Target, a zinc-finger domain-containing protein from Streptomyces: MTDKPSRLELLYFARRVIVQQAQTSLAQLDRWISVEKEREAARRRAEDRRPPPPEWLLERGIGAESPPALIHQGGCAMADGVRIQPISEGQARRALYEHVEACPFCNPDTALHFVPE

Starting design, an 88-residue minibinder: GMIDFAALSSREQDRAIRRYFQILRRFLSLIFQYVIAIRAGDAERAERLFEQAYEALGQEAPYVEPERLQENLDFNRAGHERAMLFFD

A model of the two together, with the target as the first chain:
Amino acid sequence: MTDKPSRLELLYFARRVIVQQAQTSLAQLDRWISVEKEREAARRRAEDRRPPPPEWLLERGIGAESPPALIHQGGCAMADGVRIQPISEGQARRALYEHVEACPFCNPDTALHFVPE
Amino acid sequence: GMIDFAALSSREQDRAIRRYFQILRRFLSLIFQYVIAIRAGDAERAERLFEQAYEALGQEAPYVEPERLQENLDFNRAGHERAMLFFD
């Protein structure tokens, strides 16, 4: 008698089987949720890693050959996007050396410590 | 062992999710039938249904933590061994 399960005990066993399976399934769903959260975080990190704005800009003049006209610092309010070309610091220095004018509003020559001549 | 779910493509992940829920559905259906067989006094049917449920539980191995699966397998086996004493 005490060595055999009762009908009630067998129902409690079935209940525990179902509880354990539910706990297992919820743990699995939690792992899948974590994978999706990491995917969302990775997408945000990729968007945040977009290249920084260029530090130097070349403005080209109006005309058939579009000659260099002004050098600007990146972010200059006077730089128009249509004729504006991003350039490296070396390109900006070379342009100033070759007598391309420094924008009087953002003073890239001062920022580069450039001395004309 | 356990598959590396995060390394799967999105399509492969969908298939893994579907397979897991197919296994879960089969396992739960067998457990309910097992309860019915126990209540009917049908020891032979209860034994067969448990064997199938235990096999289905083992099929969860690619999808669940090994320690948790082993705990569930051990609990089910021990409980079934005790349940069969009901019919003695």
């Amino acid at each position: 008698m005490t060595d055999k399960p009762s009908r009630l005990e067998l129902l409690y066993f079935a209940r525990r089987v179902i509880v354990q399976q539910a706990q297992t399934s919820l743990a699995q769903l939690d792992r899948w949720i974590s994978v999706e959260k990491e995917r969302e975080a990775a997408r945000r990190r990729a968007e945040d890693r977009r290249p920084p704005p260029p530090e130097w800009l070349l403005e080209r003049g109006i005309g058939a050959e579009s000659p260099p006209a002004l050098i600007h610092q990146g972010g200059c309010a006077m730089a128009d996007g249509v004729r504006i070309q991003p350039i490296s610091e070396g390109q900006a220095r070379r342009a100033l050396y070759e007598h391309v004018e420094a924008c009087p509003f953002c003073n890239p020559d001062t920022a580069l410590h450039f001395v004309p001549e | 062992g356990m598959i590396d779910f995060a390394a799967l493509s999105s399509r492969e992940q969908d298939r893994a999710i579907r397979r897991y829920f197919q296994i879960l559905r089969r396992f739960l259906s067998l457990i309910f039938q097992y309860v019915i067989a126990i209540r009917a006094g049908d020891a032979e049917r209860a034994e067969r249904l448990f064997e199938q449920a235990y096999e289905a539980l083992g099929q969860e191995a690619p999808y669940v933590e090994p320690e948790r699966l082993q705990e569930n397998l051990d609990f089910n086996r021990a409980g079934h061994e005790r349940a069969m004493l009901f019919f003695d």

The site runs from a loop at target D3 to S6 along a helical stretch ending at target R39. It offers nonpolar surface at target L10, F13, V17 and I18, a polar middle at target Q20, Q21 and T24, and a second nonpolar patch at target L29, W32 and V35. Below, target residues are always labelled as such, and all others belong to the binder. Every structure and binding effect here is a computed estimate that only experiment could confirm.

The first design carries E60Q in helix 2, where the glutamate hydrogen-bonds to target Q21. Predicted binding is stronger, and this design becomes the parent sequence, the one on which further mutations are built and against which they are judged. Q60 keeps the hydrogen bond. A neutral amide can both donate and accept such bonds, and probably costs less to withdraw from water than a carboxylate.

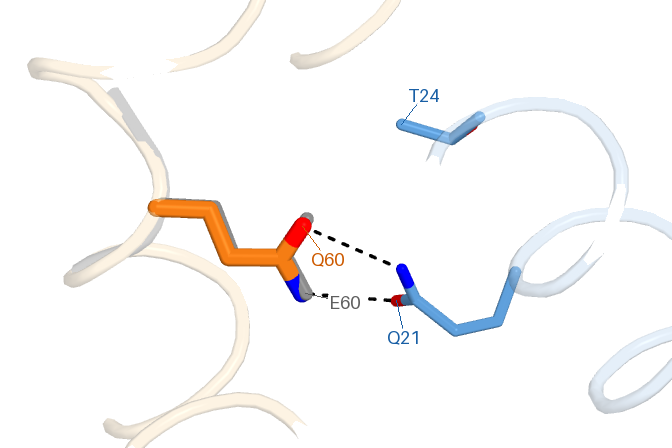
E60Q beside target Q21 and T24, with the old side chain in gray, the new one in orange and target residues in blue. Each close-up shows one of several predicted models, with close polar atoms joined by dashes; some don't hold up in repeat predictions, and the text doesn't count them.

I38S changes a helix 1 isoleucine that rests against target L10. Predicted binding is much weaker, and the parent sequence keeps I38. Serine hardly reaches the leucine, so the likely cost is lost nonpolar packing, with a small hydroxyl group left facing a hydrocarbon surface.

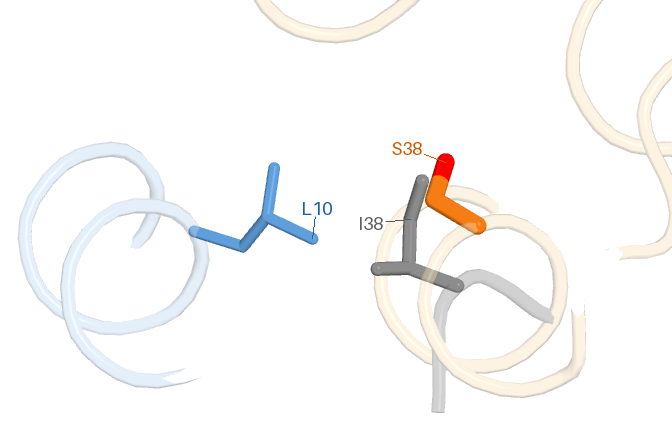
I38S beside target L10.

The next design pairs R39L in helix 1 with F86M in helix 3. R39 only grazes target R7 and L11, while F86 lies against target P5, R7 and L10. Together the mutations strengthen predicted binding, and both are carried forward. L39 packs against target R7 and L10, whereas M86 retains only target P5. Elsewhere, R82 gains packing with target E9, and E65 loses its salt bridge to target R31. Replacing a positive charge near target R7 with a nonpolar group plausibly helps, though neither mutation is tested alone.

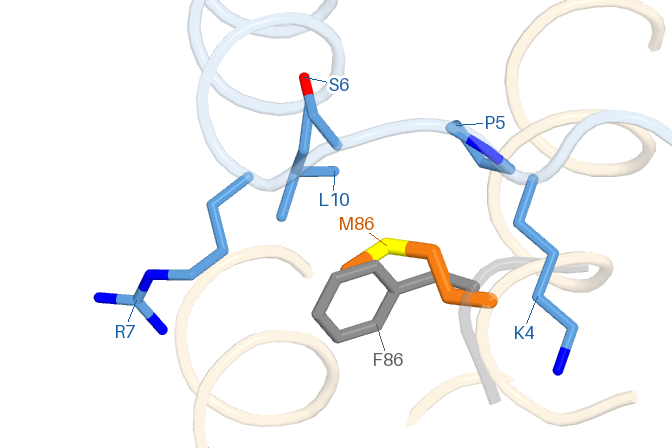
F86M with target K4, P5, S6, R7 and L10.

Y63F removes the hydroxyl from a loop tyrosine that brushes target Q28. Predicted binding is about the same, so Y63 stays. F63 makes a backbone hydrogen bond with target R31 to no evident benefit, and the hydroxyl appears dispensable.

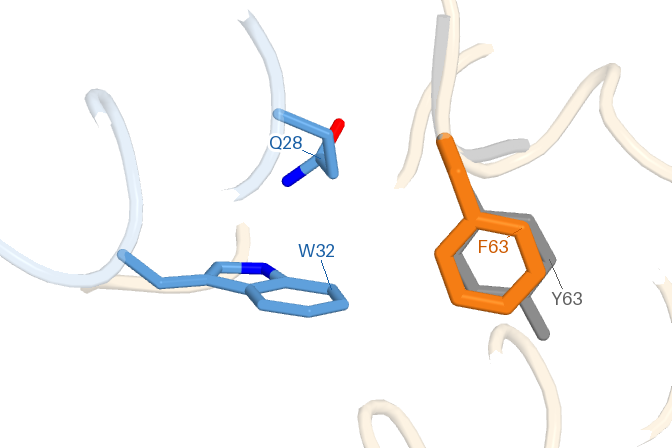
Y63F with target Q28 and W32.

In helix 1, F27N replaces a ring that sits against target V17 and Q21. The result is far weaker predicted binding, and the mutation is dropped. N27 makes only marginal contact with target Q21, while Y20 loses its hydrogen bond to that residue and gains contact with target Q28. The ring probably both covers the valine and supports the neighbouring polar contacts, which a short amide cannot do.

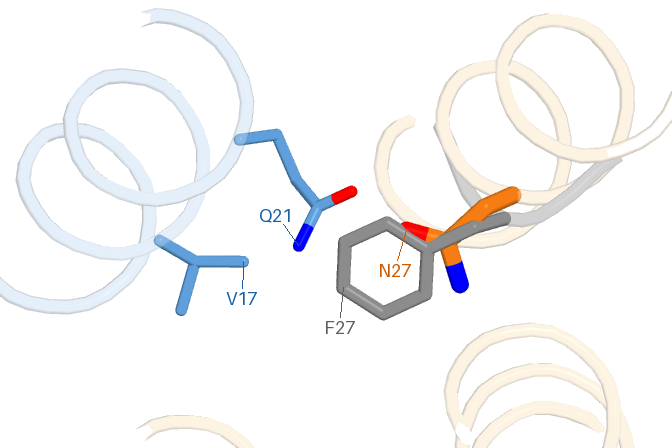
F27N with target V17 and Q21.

F5Y and F75N change two phenylalanines at once. F5, in the opening loop, touches target W32 and V35, and F75, in helix 3, spans target F13, R16, V17 and Q20. Predicted binding hardly moves, and neither mutation is kept. Y5 preserves the ring contacts and adds a hydrogen bond to target E36, while N75 reaches only target Q20. New packing elsewhere, including Y34 against target F13 and V35 against target L10, may offset the missing ring.

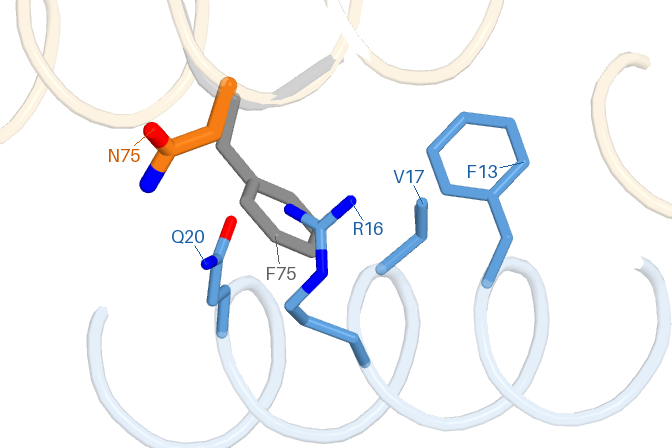
F75N with target F13, R16, V17 and Q20.

N72Q and M86Y both fall in helix 3, where N72 hydrogen-bonds to target Q20 and T24 and M86 touches target P5. With predicted binding essentially level, the parent sequence stands. Q72 hydrogen-bonds to target Q21 and T24, and Y86 covers target P5, R7 and L10, much as phenylalanine did. Contacts elsewhere are both gained and lost, suggesting a rearrangement with no net benefit.

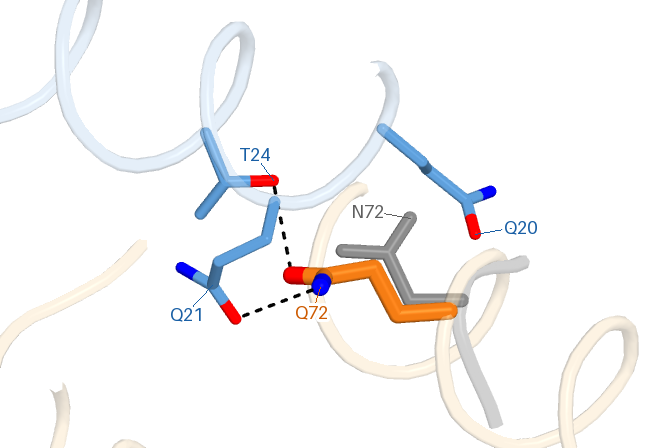
N72Q with target Q20, Q21 and T24.

Another design combines Y63A with R68M. The loop tyrosine lightly touches target Q28, and the helix 3 arginine leans on target T24. Predicted binding is weaker, so both are discarded. M68 still meets target T24, A63 skims target Q28 and R31, and N76 loses contact with target V17. These modest shifts do not clearly explain the result. The ring at 63 may support the binder's loop, but the pair cannot be separated.

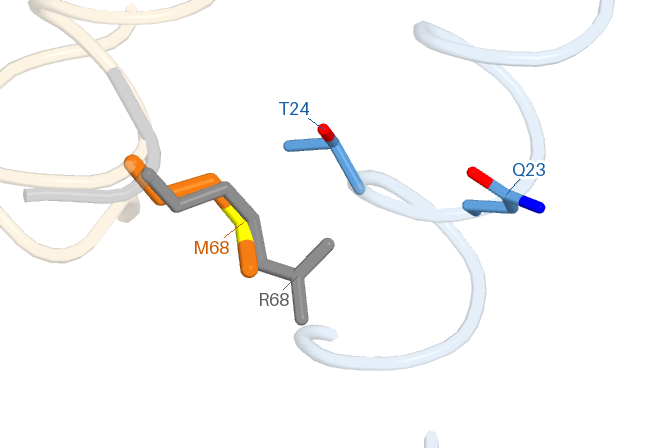
R68M with target Q23 and T24.

I31F and A83I enlarge side chains in helices 1 and 3. I31 contacts target V17, and A83 scarcely reaches target P5 and L10. This design has stronger predicted binding and becomes the parent sequence. F31 spreads over target F13, A14 and V17, and I83 meets target E9, L10 and F13. V35 also gains contact with target L10, and the E65 salt bridge returns. The two larger groups probably fill space around the same nonpolar patch, although their separate shares are unknown.

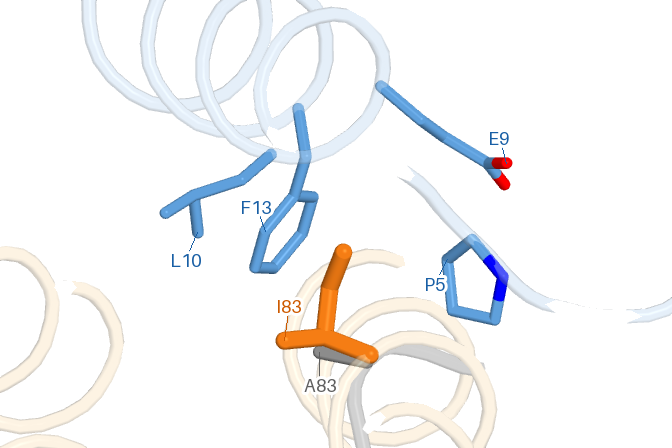
A83I with target P5, E9, L10 and F13.

N76T alters a helix 3 asparagine lying against target V17. There is no appreciable change in predicted binding, and N76 remains. Threonine trades that packing for a hydrogen bond to target Q20, apparently an even exchange.

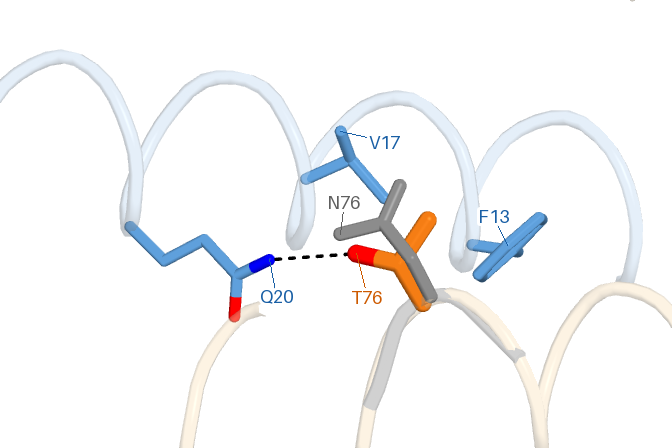
N76T with target F13, V17 and Q20.

E65I replaces the loop glutamate that forms a salt bridge with target R31. Predicted binding holds steady, and the mutation is not adopted. I65 has no persistent partner on the target, while Y63 gains a backbone hydrogen bond with target Q28 and R68 touches target A27. Salt bridges open to water often contribute little, which may be the case here.

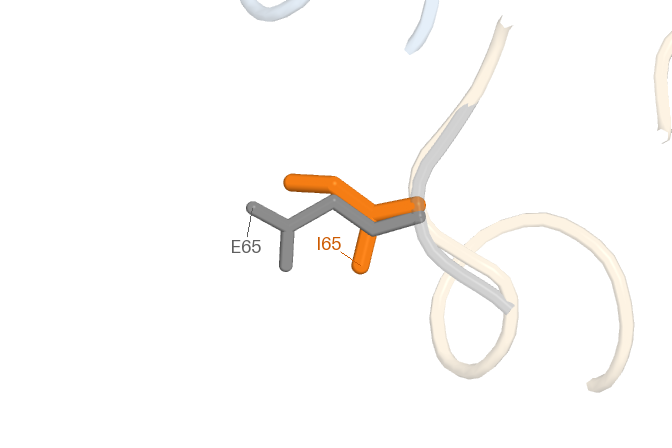
E65I, with the old binder laid onto the new pose and no target residue close enough to be drawn.

L39Y comes with E65D, changing the leucine that contacts target R7 and L10 and the glutamate paired with target R31. Predicted binding is comparable to that of the parent sequence, which is retained. Y39 keeps both contacts, the shorter D65 barely reaches target R31, and A6 loses contact with target V35. An aromatic ring seems able to stand in for leucine, and the salt bridge again looks optional.

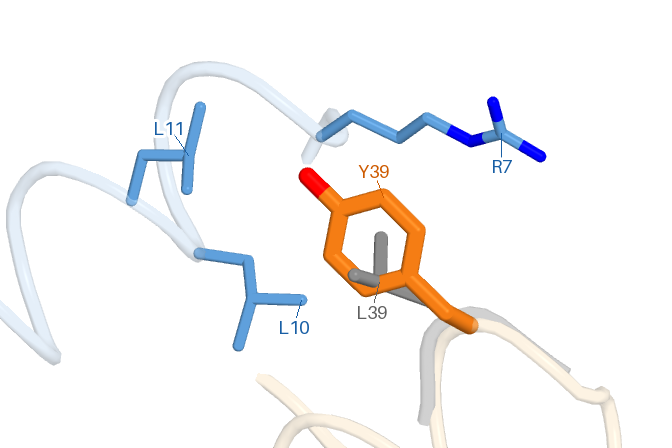
L39Y with target R7, L10 and L11.

Y63F is next combined with I83L. Y63 has a glancing contact with target Q28, and I83 sits against target E9, L10 and F13. The pair leaves predicted binding much as it was and is set aside. F63 again makes a backbone hydrogen bond with target R31, and the E65 salt bridge disappears. L83 keeps target L10 and F13, suggesting that either branched side chain can cover this patch.

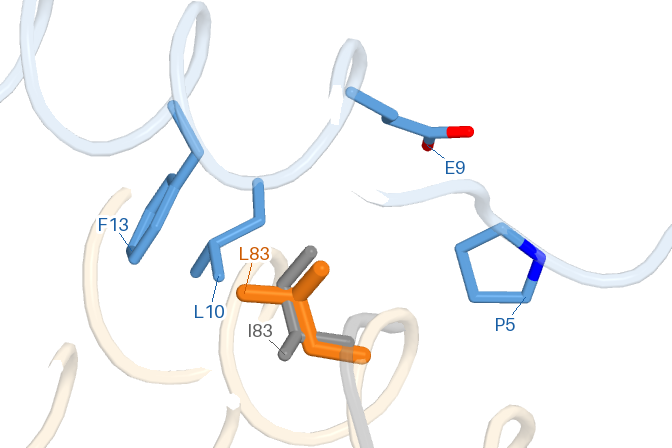
I83L with target P5, E9, L10 and F13.

A6K and L85E introduce charges at opposite ends of the site, where A6 touches target V35 and L85 touches target P5. Binding is predicted to be about equal, so neither is carried forward. Both new residues preserve those contacts, and K6 adds a salt bridge to target E38. These peripheral positions probably leave the charges in water, where they cost and earn little.

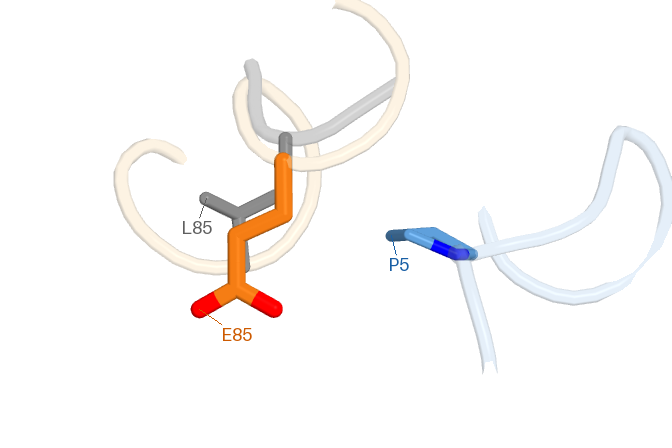
L85E beside target P5.

F32L and R68K change residues that rest on target I18 and T24, respectively. Predicted binding is similar, and the parent sequence is unchanged. L32 only brushes target I18, and K68 has no lasting target contact. The A6 contact with target V35 and the E65 salt bridge also go, which suggests that none of these interactions bears much load.

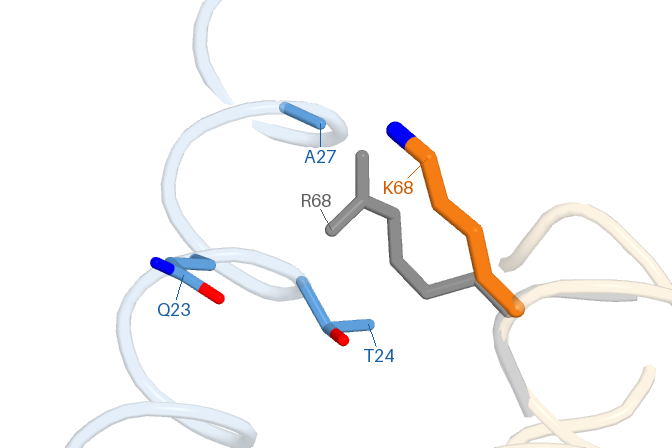
R68K with target Q23, T24 and A27.

F21Y and L39Q add polar groups to helix 1, where F21 packs against target L29 and W32 and L39 against target R7 and L10. Predicted binding weakens, and both mutations are rejected. Y21 makes no stable target contact, and Q39 merely grazes target L10 and L11. New contacts from M2 to target R31 and from Y63 to target W32 do not make up the difference. Reduced packing at the two nonpolar patches is the likely cause, though either mutation could dominate.

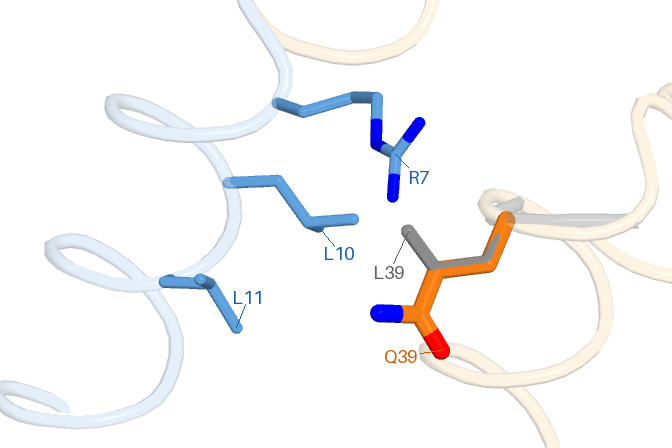
L39Q with target R7, L10 and L11.

L39I, on its own, moves the branch point of the side chain facing target R7 and L10. Predicted binding shows little change, and leucine stays. I39 barely meets target L10, and F21 loses contact with target W32. Close packing at 39 therefore seems unnecessary, and a largely nonpolar character may matter more than exact shape.

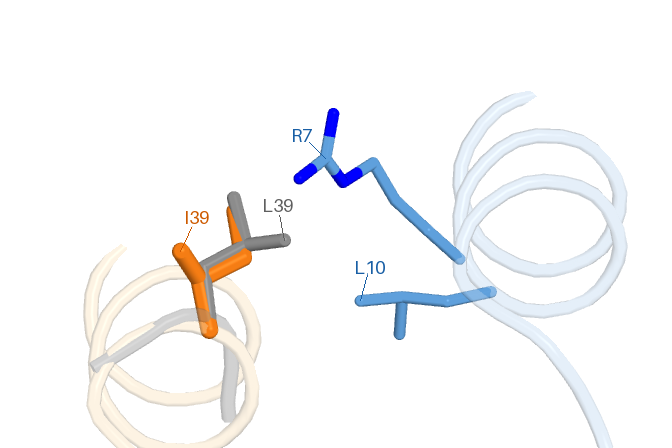
L39I with target R7 and L10.

R68Y and F75Q both alter helix 3, where R68 touches target T24 and F75 covers target F13, R16, V17 and Q20. Predicted binding is neither clearly stronger nor weaker, and the parent sequence is kept. Y68 finds no steady partner, Q75 makes only faint contacts, and N72 loses its packing with target Q20. As in the design containing F75N, Y34 gains contact with target F13 and may compensate for the lost ring.

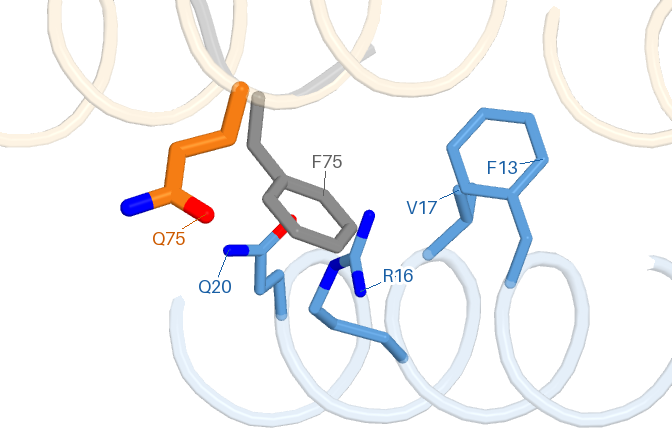
F75Q with target F13, R16, V17 and Q20.

The best design overall carries I31F, R39L, E60Q, A83I and F86M, and its predicted binding is much stronger than that of the start, with a confidently modelled interface.

Its sequence: GMIDFAALSSREQDRAIRRYFQILRRFLSLFFQYVIAILAGDAERAERLFEQAYEALGQQAPYVEPERLQENLDFNRAGHERIMLMFD

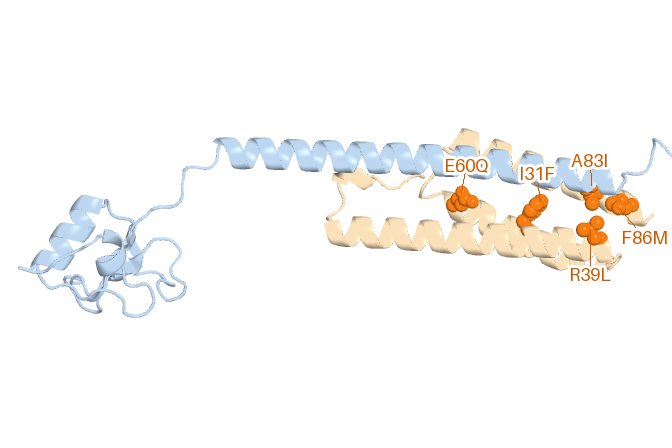
The whole final complex, with the target in pale blue, the binder in pale orange and side chains that differ from the start as orange spheres.

The predictions favor a binder that covers target L10, F13, A14 and V17 with substantial nonpolar side chains. The clearest evidence is for F27 and I38, where a single small polar replacement greatly weakens predicted binding. Phenylalanine at 31 is favored together with isoleucine or leucine at 83. Position 39, near target R7, accommodates leucine, isoleucine or tyrosine, while arginine and glutamine appear in less favored designs that also differ at a second position. At the other nonpolar patch, phenylalanine at 21 is the safer choice against target L29 and W32, with the same caveat.

In the polar middle, the predictions prefer neutral glutamine to glutamate at 60 as a partner for target Q21, and keeping an aromatic ring at 63 is prudent. Positions 6, 32, 65, 72, 75, 76, 85 and 86 tolerate some change, although mostly in paired mutations, and extra salt bridges or hydrogen bonds at the edges bring no evident predicted gain. The main things to avoid are small polar residues at 27 and 38 and, more tentatively, a positive charge beside target R7.